How can an antibody grip a surface where greasy side chains lie among charged ones and bare backbone groups? The site on this bacterial MIP18 family-like domain-containing protein combines a helix of leucines, lysine and arginine with neighbouring loops, and any polar group buried there gives up its contact with water.

Target sequence: MEEKLMRALHEVLDPEYPVNVVDLGLVRGVAYDKGKARVRLTFTSLGCPCTEIIKEDIRNRLLQVEGVQEVEIEEVFEPWSAEDISPKGRLILLQLGVT

Starting antibody Fv: VH: QVQLPESGPRLVKPSETLSLTCSVSGESISNRLNLFTWIRQHPGKGLEWIGNINASGITLYSPSLKTRLTISIDTSKNQFYLRLNSATAADTAVYYCARSLIILSPDGSDLTLKVVWGQGTTVTVSS VL: DIVMTQSPLSLPVTPGEPASISCRSSQSLELSEGLYVLDWYLQKPGQSPQLLIYLASTRASGVPDRFSGSGSGTYFTLKISRVEAEDVGVYYCMQQTSSGVTFGQGTKVEIK

In silico complex, binder last:
Amino acid sequence: MEEKLMRALHEVLDPEYPVNVVDLGLVRGVAYDKGKARVRLTFTSLGCPCTEIIKEDIRNRLLQVEGVQEVEIEEVFEPWSAEDISPKGRLILLQLGVT
Amino acid sequence: QVQLPESGPRLVKPSETLSLTCSVSGESISNRLNLFTWIRQHPGKGLEWIGNINASGITLYSPSLKTRLTISIDTSKNQFYLRLNSATAADTAVYYCARSLIILSPDGSDLTLKVVWGQGTTVTVSS
Amino acid sequence: DIVMTQSPLSLPVTPGEPASISCRSSQSLELSEGLYVLDWYLQKPGQSPQLLIYLASTRASGVPDRFSGSGSGTYFTLKISRVEAEDVGVYYCMQQTSSGVTFGQGTKVEIK
Repeated sequence: MEEKLMRALHEVLDPEYPVNVVDLGLVRGVAYDKGKARVRLTFTSLGCPCTEIIKEDIRNRLLQVEGVQEVEIEEVFEPWSAEDISPKGRLILLQLGVT
Repeated sequence: QVQLPESGPRLVKPSETLSLTCSVSGESISNRLNLFTWIRQHPGKGLEWIGNINASGITLYSPSLKTRLTISIDTSKNQFYLRLNSATAADTAVYYCARSLIILSPDGSDLTLKVVWGQGTTVTVSS
Repeated sequence: DIVMTQSPLSLPVTPGEPASISCRSSQSLELSEGLYVLDWYLQKPGQSPQLLIYLASTRASGVPDRFSGSGSGTYFTLKISRVEAEDVGVYYCMQQTSSGVTFGQGTKVEIK
């Protein structure tokens, strides 16, 4: 189940960049228990003011996963740095001209 | 299915502007994961990168050409363009356009690169 | 400026034999841990270049599995396990970084 949730999260894009929230390093954990999906989410200092948009997009996407009836999103105070961006995310940002 | 014909004047006089158009058919160029590139090949020589532009209009130019070079894109016409000012005989070459596209699997686990080149057009700079 | 140096520049081969082409960069090409935007192209006589390998080791769609790429850092290799007559042409390595794109000088592969 947790693998299905992570795959689904790859479809949730950042509002400014066509890079998903997992490849940006925003997702810090995912769990599933008895129909409830839990997502631990951090945010960058890259100037993405759209916290509520990202949370709503995550919620809407995960509710489409079979077996998910409820989504809980926990904002965590874990530091984010550019090193958290996945290799795939860095390749996409290179093509977009973002360094 | 995707084709990238290059077009423009085949003869350019010294000091004039070399202008080429790449017309993309078979797909829209508005996908933000497109990268559009101009490359040239001098007679009997290897490939030389000129510059690229993405779907959002962000450019990167070869340092040796940067002061004379403009690359632009018009998504409504499905075209991108090369302008090279102050042409000299050293600019005589076959000019290619190319499109690279990053394709992500639906679950984001796989990445594929698709690349298409035009057939090339010969531009001669001569008086 | 990242300089790409290929070796050899000319490679006569006998069909059925292996072939190997190297490409060396003046700077590390690492974009991220283990990720290199280092591509290999083949330009067959009279044709536009075609992509063989991208990201140092990934075969492009439709490319036969006799072609393989490897390498890291500043040194990369294209191998053809059994050369066929249709493999003749000029092979180029190409790097892409935030500073731009450069090609190697090319390696001409011919049947002897």

Antibody residues are marked HC (heavy chain) or LC (light chain) and numbered sequentially along each chain; unmarked residues belong to the target. All structures and binding effects are computed with a model rather than measured. Each design is made from, and compared with, the best so far, called the template.

HC G108, in CDR-H3, hydrogen-bonds through its backbone to K88. What does HC G108L do?

Prediction: Modelled affinity is about the same, so the template stays. The leucine only grazes K88, the hydrogen bond disappears, and HC R32 no longer rests against P18. These losses apparently cost little.

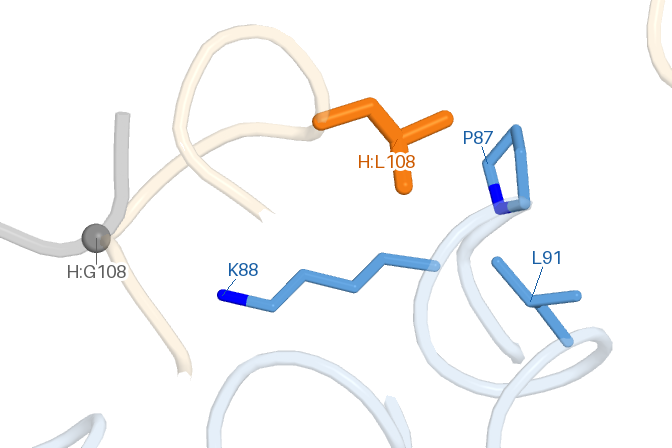
HC G108L near target P87, K88 and L91, with the old binder overlaid on the new pose, the old residue gray, the new one orange and the target blue. Only one of the repeated predictions is pictured each time, with dashes for its possible hydrogen bonds; some don't hold up in repeat predictions, and the text doesn't count them.

HC L60, in CDR-H2, makes no lasting contact with the target. How does HC L60N fare?

Prediction: The mutation is predicted to boost binding and enters the template. Asparagine lies against G97 and hydrogen-bonds to its backbone, while HC L35 loses contact with Q95. The amide probably supplies a polar partner that leucine cannot.

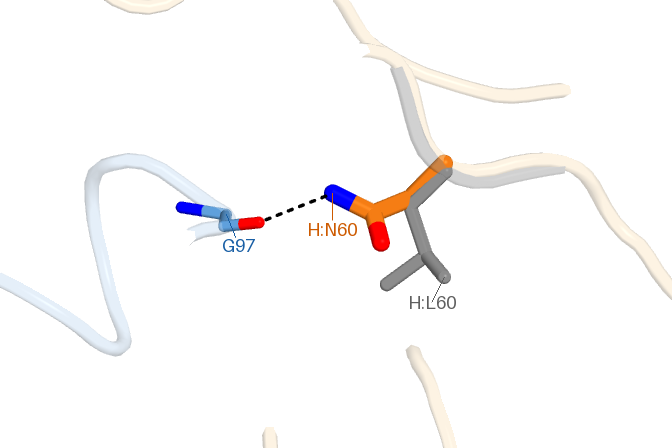
HC L60N beside target G97, with the old binder overlaid on the new pose.

LC L35, in CDR-L1, touches P87 and L91. What follows from LC L35F?

Prediction: Predicted affinity is lower, and leucine stays. The ring touches P87 but not L91, and LC Q96 loses its hydrogen bond to the L94 backbone. Although HC contacts with Q95 appear, the larger, rigid side chain may fit this helix less well.

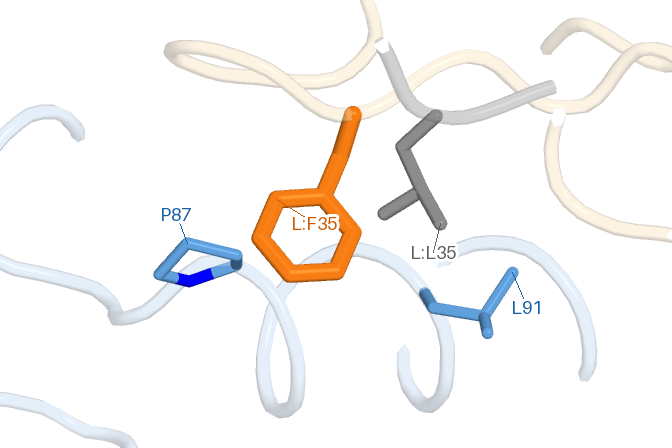
LC L35F with target P87 and L91.

HC R32, in CDR-H1, hydrogen-bonds to the backbone of D14 and P15 and leans on P18. What is the effect of HC R32G?

Prediction: Computed binding hardly changes, and the template is kept. Glycine merely brushes P18 and L96. The arginine's bonds may only just repay the cost of immobilizing it and stripping away its water.

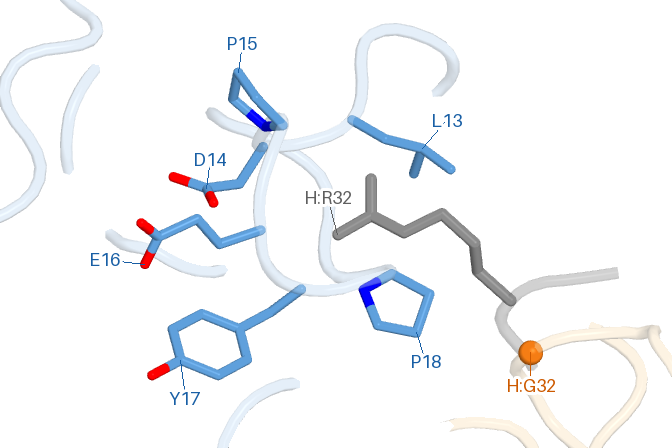
HC R32G beside the target loop from L13 to P18.

LC V37, in CDR-L1, sits against L94 and Q95. What happens with LC V37H?

Prediction: Histidine is predicted to diminish binding and is not kept. It touches L91 instead, and LC Q96 loses both its packing and its hydrogen bond with L94. A bigger, more polar residue seems to disturb the fit around L94, despite new HC contacts with Q95 and L96.

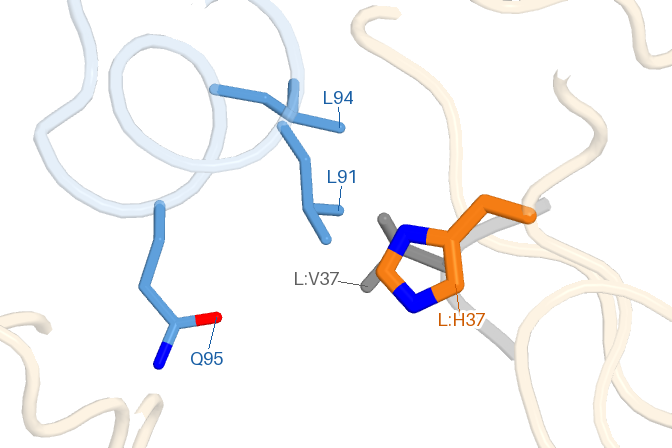
LC V37H with target L91, L94 and Q95.

In the template carrying HC N60, the backbone of HC G108 still bonds to K88. How does HC G108L behave here?

Prediction: Predicted affinity is essentially unchanged, so glycine remains. Leucine preserves the K88 bond this time and reaches H10, while HC D107 leaves R7. Nonpolar contact here appears to add little.

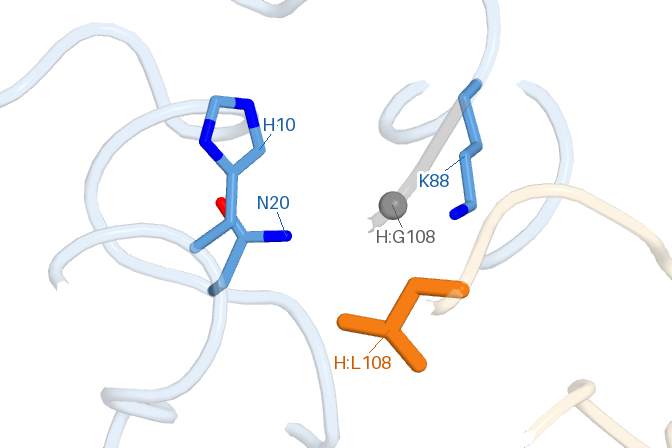
HC G108L with target H10, N20 and K88.

HC D107, in CDR-H3, rests against R7. What does HC D107S do?

Prediction: The design is expected to bind about as well as the template, which stands. Serine also touches R7, suggesting that the negative charge matters little even beside an arginine.

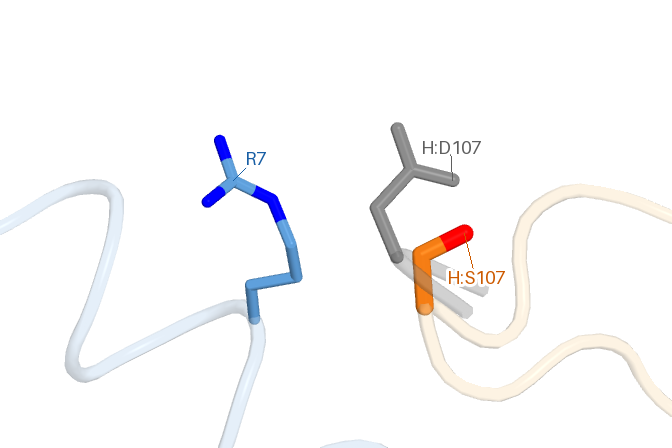
HC D107S beside target R7.

LC L31, in CDR-L1, lies across R90, L91 and L94. How does LC L31I compare?

Prediction: Modelled binding is similar, and leucine is retained. Isoleucine keeps L91 and L94 but loses R90, while HC L35 regains Q95. Either isomer seems able to cover the target's leucines.

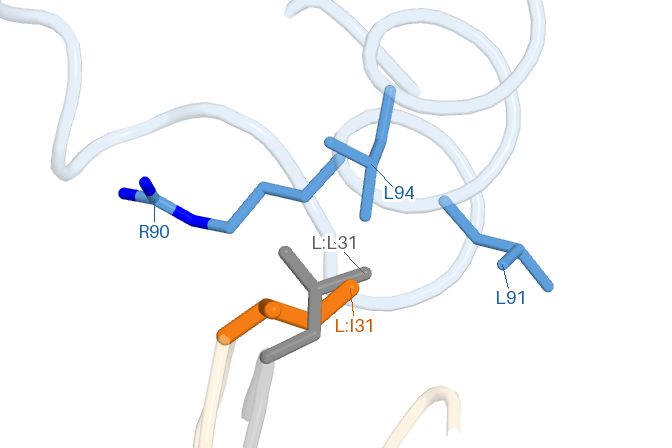
LC L31I with target R90, L91 and L94.

HC R32 still meets P18 and the backbone of D14 and P15. What follows from HC R32I?

Prediction: There is little change in predicted affinity, and arginine stays. Isoleucine touches P18 but cannot make the hydrogen bonds. As with glycine, this suggests that they bring little net benefit.

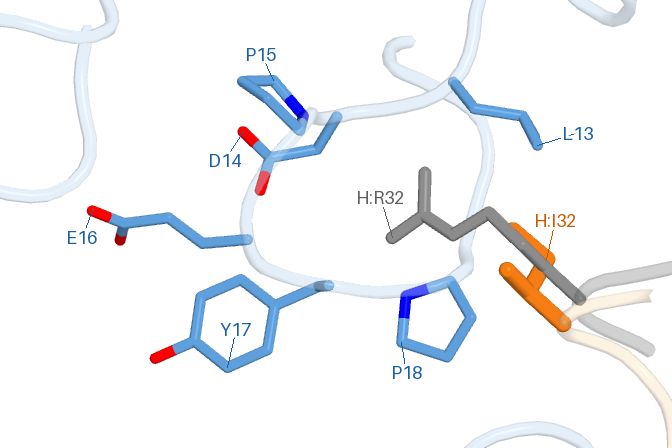
HC R32I beside target residues L13 to P18.

HC G108 meets the target through its backbone bond to K88. What happens with HC G108N?

Prediction: Predicted affinity is higher, and this design becomes the template. Asparagine keeps the K88 bond and adds a side-chain hydrogen bond to the H10 backbone, while HC D107 leaves R7. Since leucine touches H10 without benefit, the polar bond is the likely source of the gain.

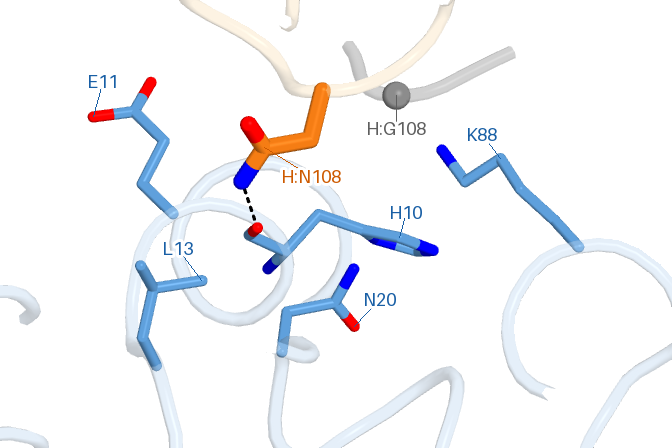
HC G108N with target H10, E11, L13, N20 and K88.

LC L35 makes nonpolar contact with P87 and L91. What is the effect of LC L35D?

Prediction: Computed affinity stays about level, so the template is unchanged. The antibody shifts on the target, and the aspartate's backbone bonds to R90. CDR-H1 gains contact with Q95 and loses some with P15 and P18. This rearrangement may offset the lost leucine packing.

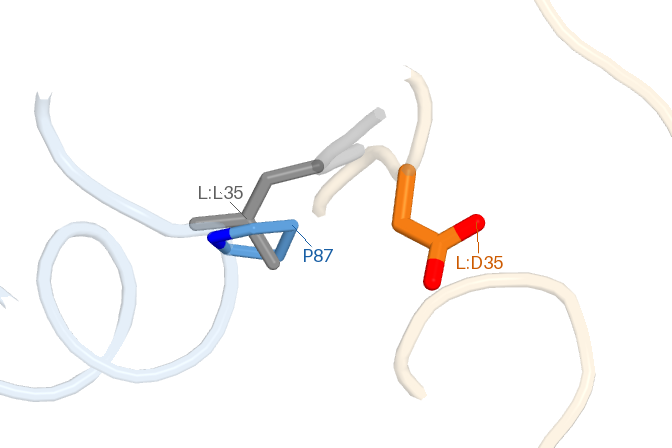
LC L35D near target P87, with the old binder overlaid on the new pose.

HC N60 hydrogen-bonds to the G97 backbone. What does HC N60L do?

Prediction: The reversal is predicted to diminish binding, so asparagine stays. Leucine finds no stable partner, and renewed HC contacts with Q95 accompany losses at P15 and L96. Mutations in both directions now point to the value of the G97 bond.

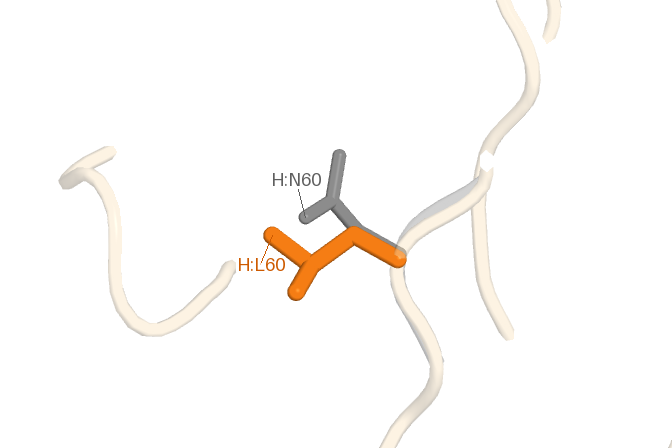
HC N60L with the old binder overlaid on the new pose and no target residue near enough to draw.

HC N54, in CDR-H2, hydrogen-bonds to the L96 backbone. How does HC N54K fare?

Prediction: Predicted affinity is far lower, and the mutation is dropped. Lysine lies along Q95, L96 and G97 without that bond, and HC R32 loses its hold on P15 and P18. A long, charged side chain probably fits poorly where a short amide meets the backbone.

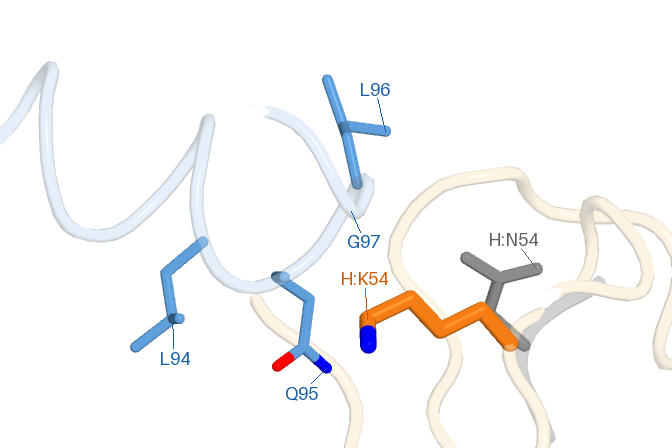
HC N54K with target L94 to G97, the old binder overlaid on the new pose.

With HC N54 still bonded to the L96 backbone, what follows from HC N54Q?

Prediction: Glutamine is predicted to diminish binding, and the template stands. It bonds to the backbone of both L96 and G97 and touches L96, so the contacts do not explain the decline. Its extra length may bring strain or a greater cost of ordering.

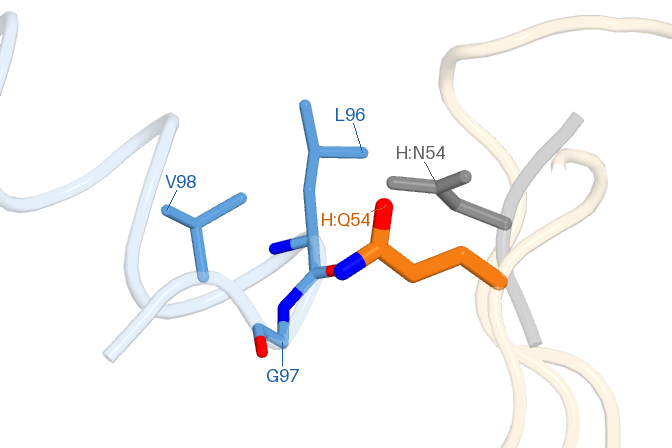
HC N54Q with target L96, G97 and V98.

HC N108 bonds to the H10 backbone and, through its own backbone, to K88. What happens with HC N108Y?

Prediction: Binding is predicted to be much the same, and asparagine is retained. Tyrosine keeps the K88 bond and trades the H10 bond for packing against E11. The ring may compensate in a way that leucine does not.

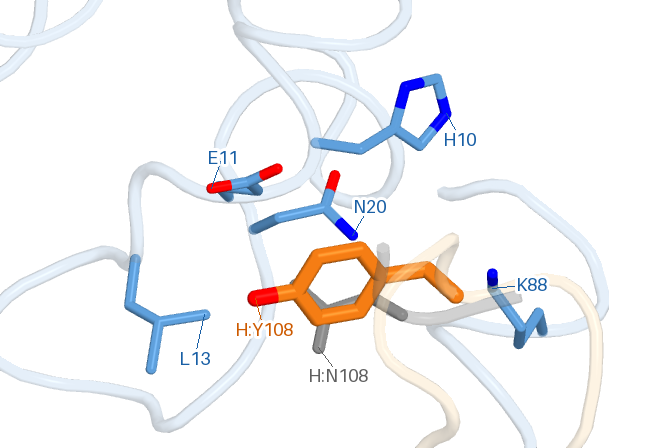
HC N108Y with target H10, E11, L13, N20 and K88.

HC L111, in CDR-H3, touches L91. What does HC L111F do?

Prediction: Phenylalanine is predicted to boost binding and joins the template. Its ring spans L91, I92 and Q95. Nearby, HC N108 exchanges its K88 bond for a backbone bond to N20 and contact with L13, and HC S109 bonds to D23. HC L35 leaves L96, and HC I102 leaves I92. Broader coverage of the helix and the rearranged loop contacts may both contribute.

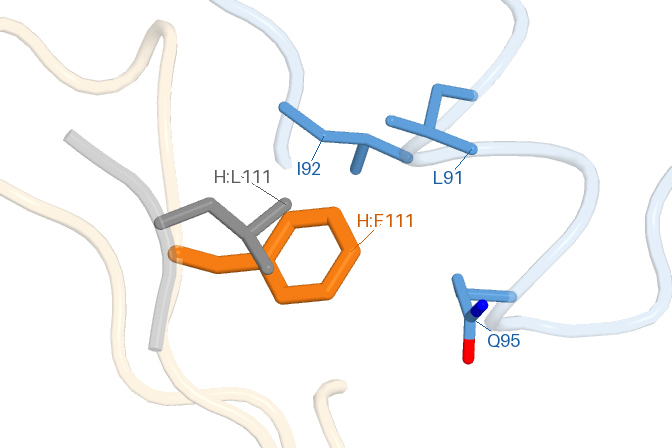
HC L111F with target L91, I92 and Q95.

The best design overall carries HC L60N, HC G108N and HC L111F. Its predicted affinity is far higher than that of the starting antibody, and its interface is modelled with confidence.

Final antibody Fv: VH: QVQLPESGPRLVKPSETLSLTCSVSGESISNRLNLFTWIRQHPGKGLEWIGNINASGITNYSPSLKTRLTISIDTSKNQFYLRLNSATAADTAVYYCARSLIILSPDNSDFTLKVVWGQGTTVTVSS VL: DIVMTQSPLSLPVTPGEPASISCRSSQSLELSEGLYVLDWYLQKPGQSPQLLIYLASTRASGVPDRFSGSGSGTYFTLKISRVEAEDVGVYYCMQQTSSGVTFGQGTKVEIK

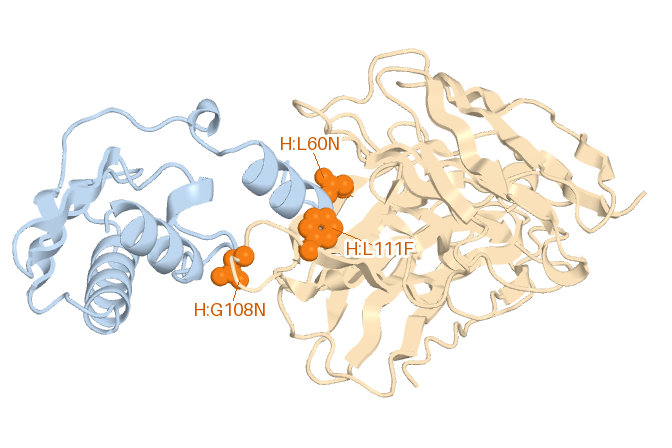
The whole final complex, with the target pale blue, the binder pale orange and the side chains of HC N60, HC N108 and HC F111 as orange spheres.

For this target, the predictions favor nonpolar cover on the helix around L91, flanked by short amides that bond to exposed backbone. That means an aromatic ring at HC 111 and asparagines at HC 54 and HC 60, facing L96 and G97. Asparagine also suits HC 108, where tyrosine does about as well. HC I102, HC L104, LC L31 and LC L55 extend the nonpolar cover, LC Q96 holds L94, and HC D110 forms a salt bridge with K88, though most of these supporting positions are untested.

HC 32, HC 107 and LC 31 tolerate the mutations tried, and LC 35 accepts aspartate with a shift in pose. The predictions disfavor longer side chains at HC 54, especially lysine, as well as phenylalanine at LC 35 and histidine at LC 37, both of which cost LC Q96 its hydrogen bond to L94.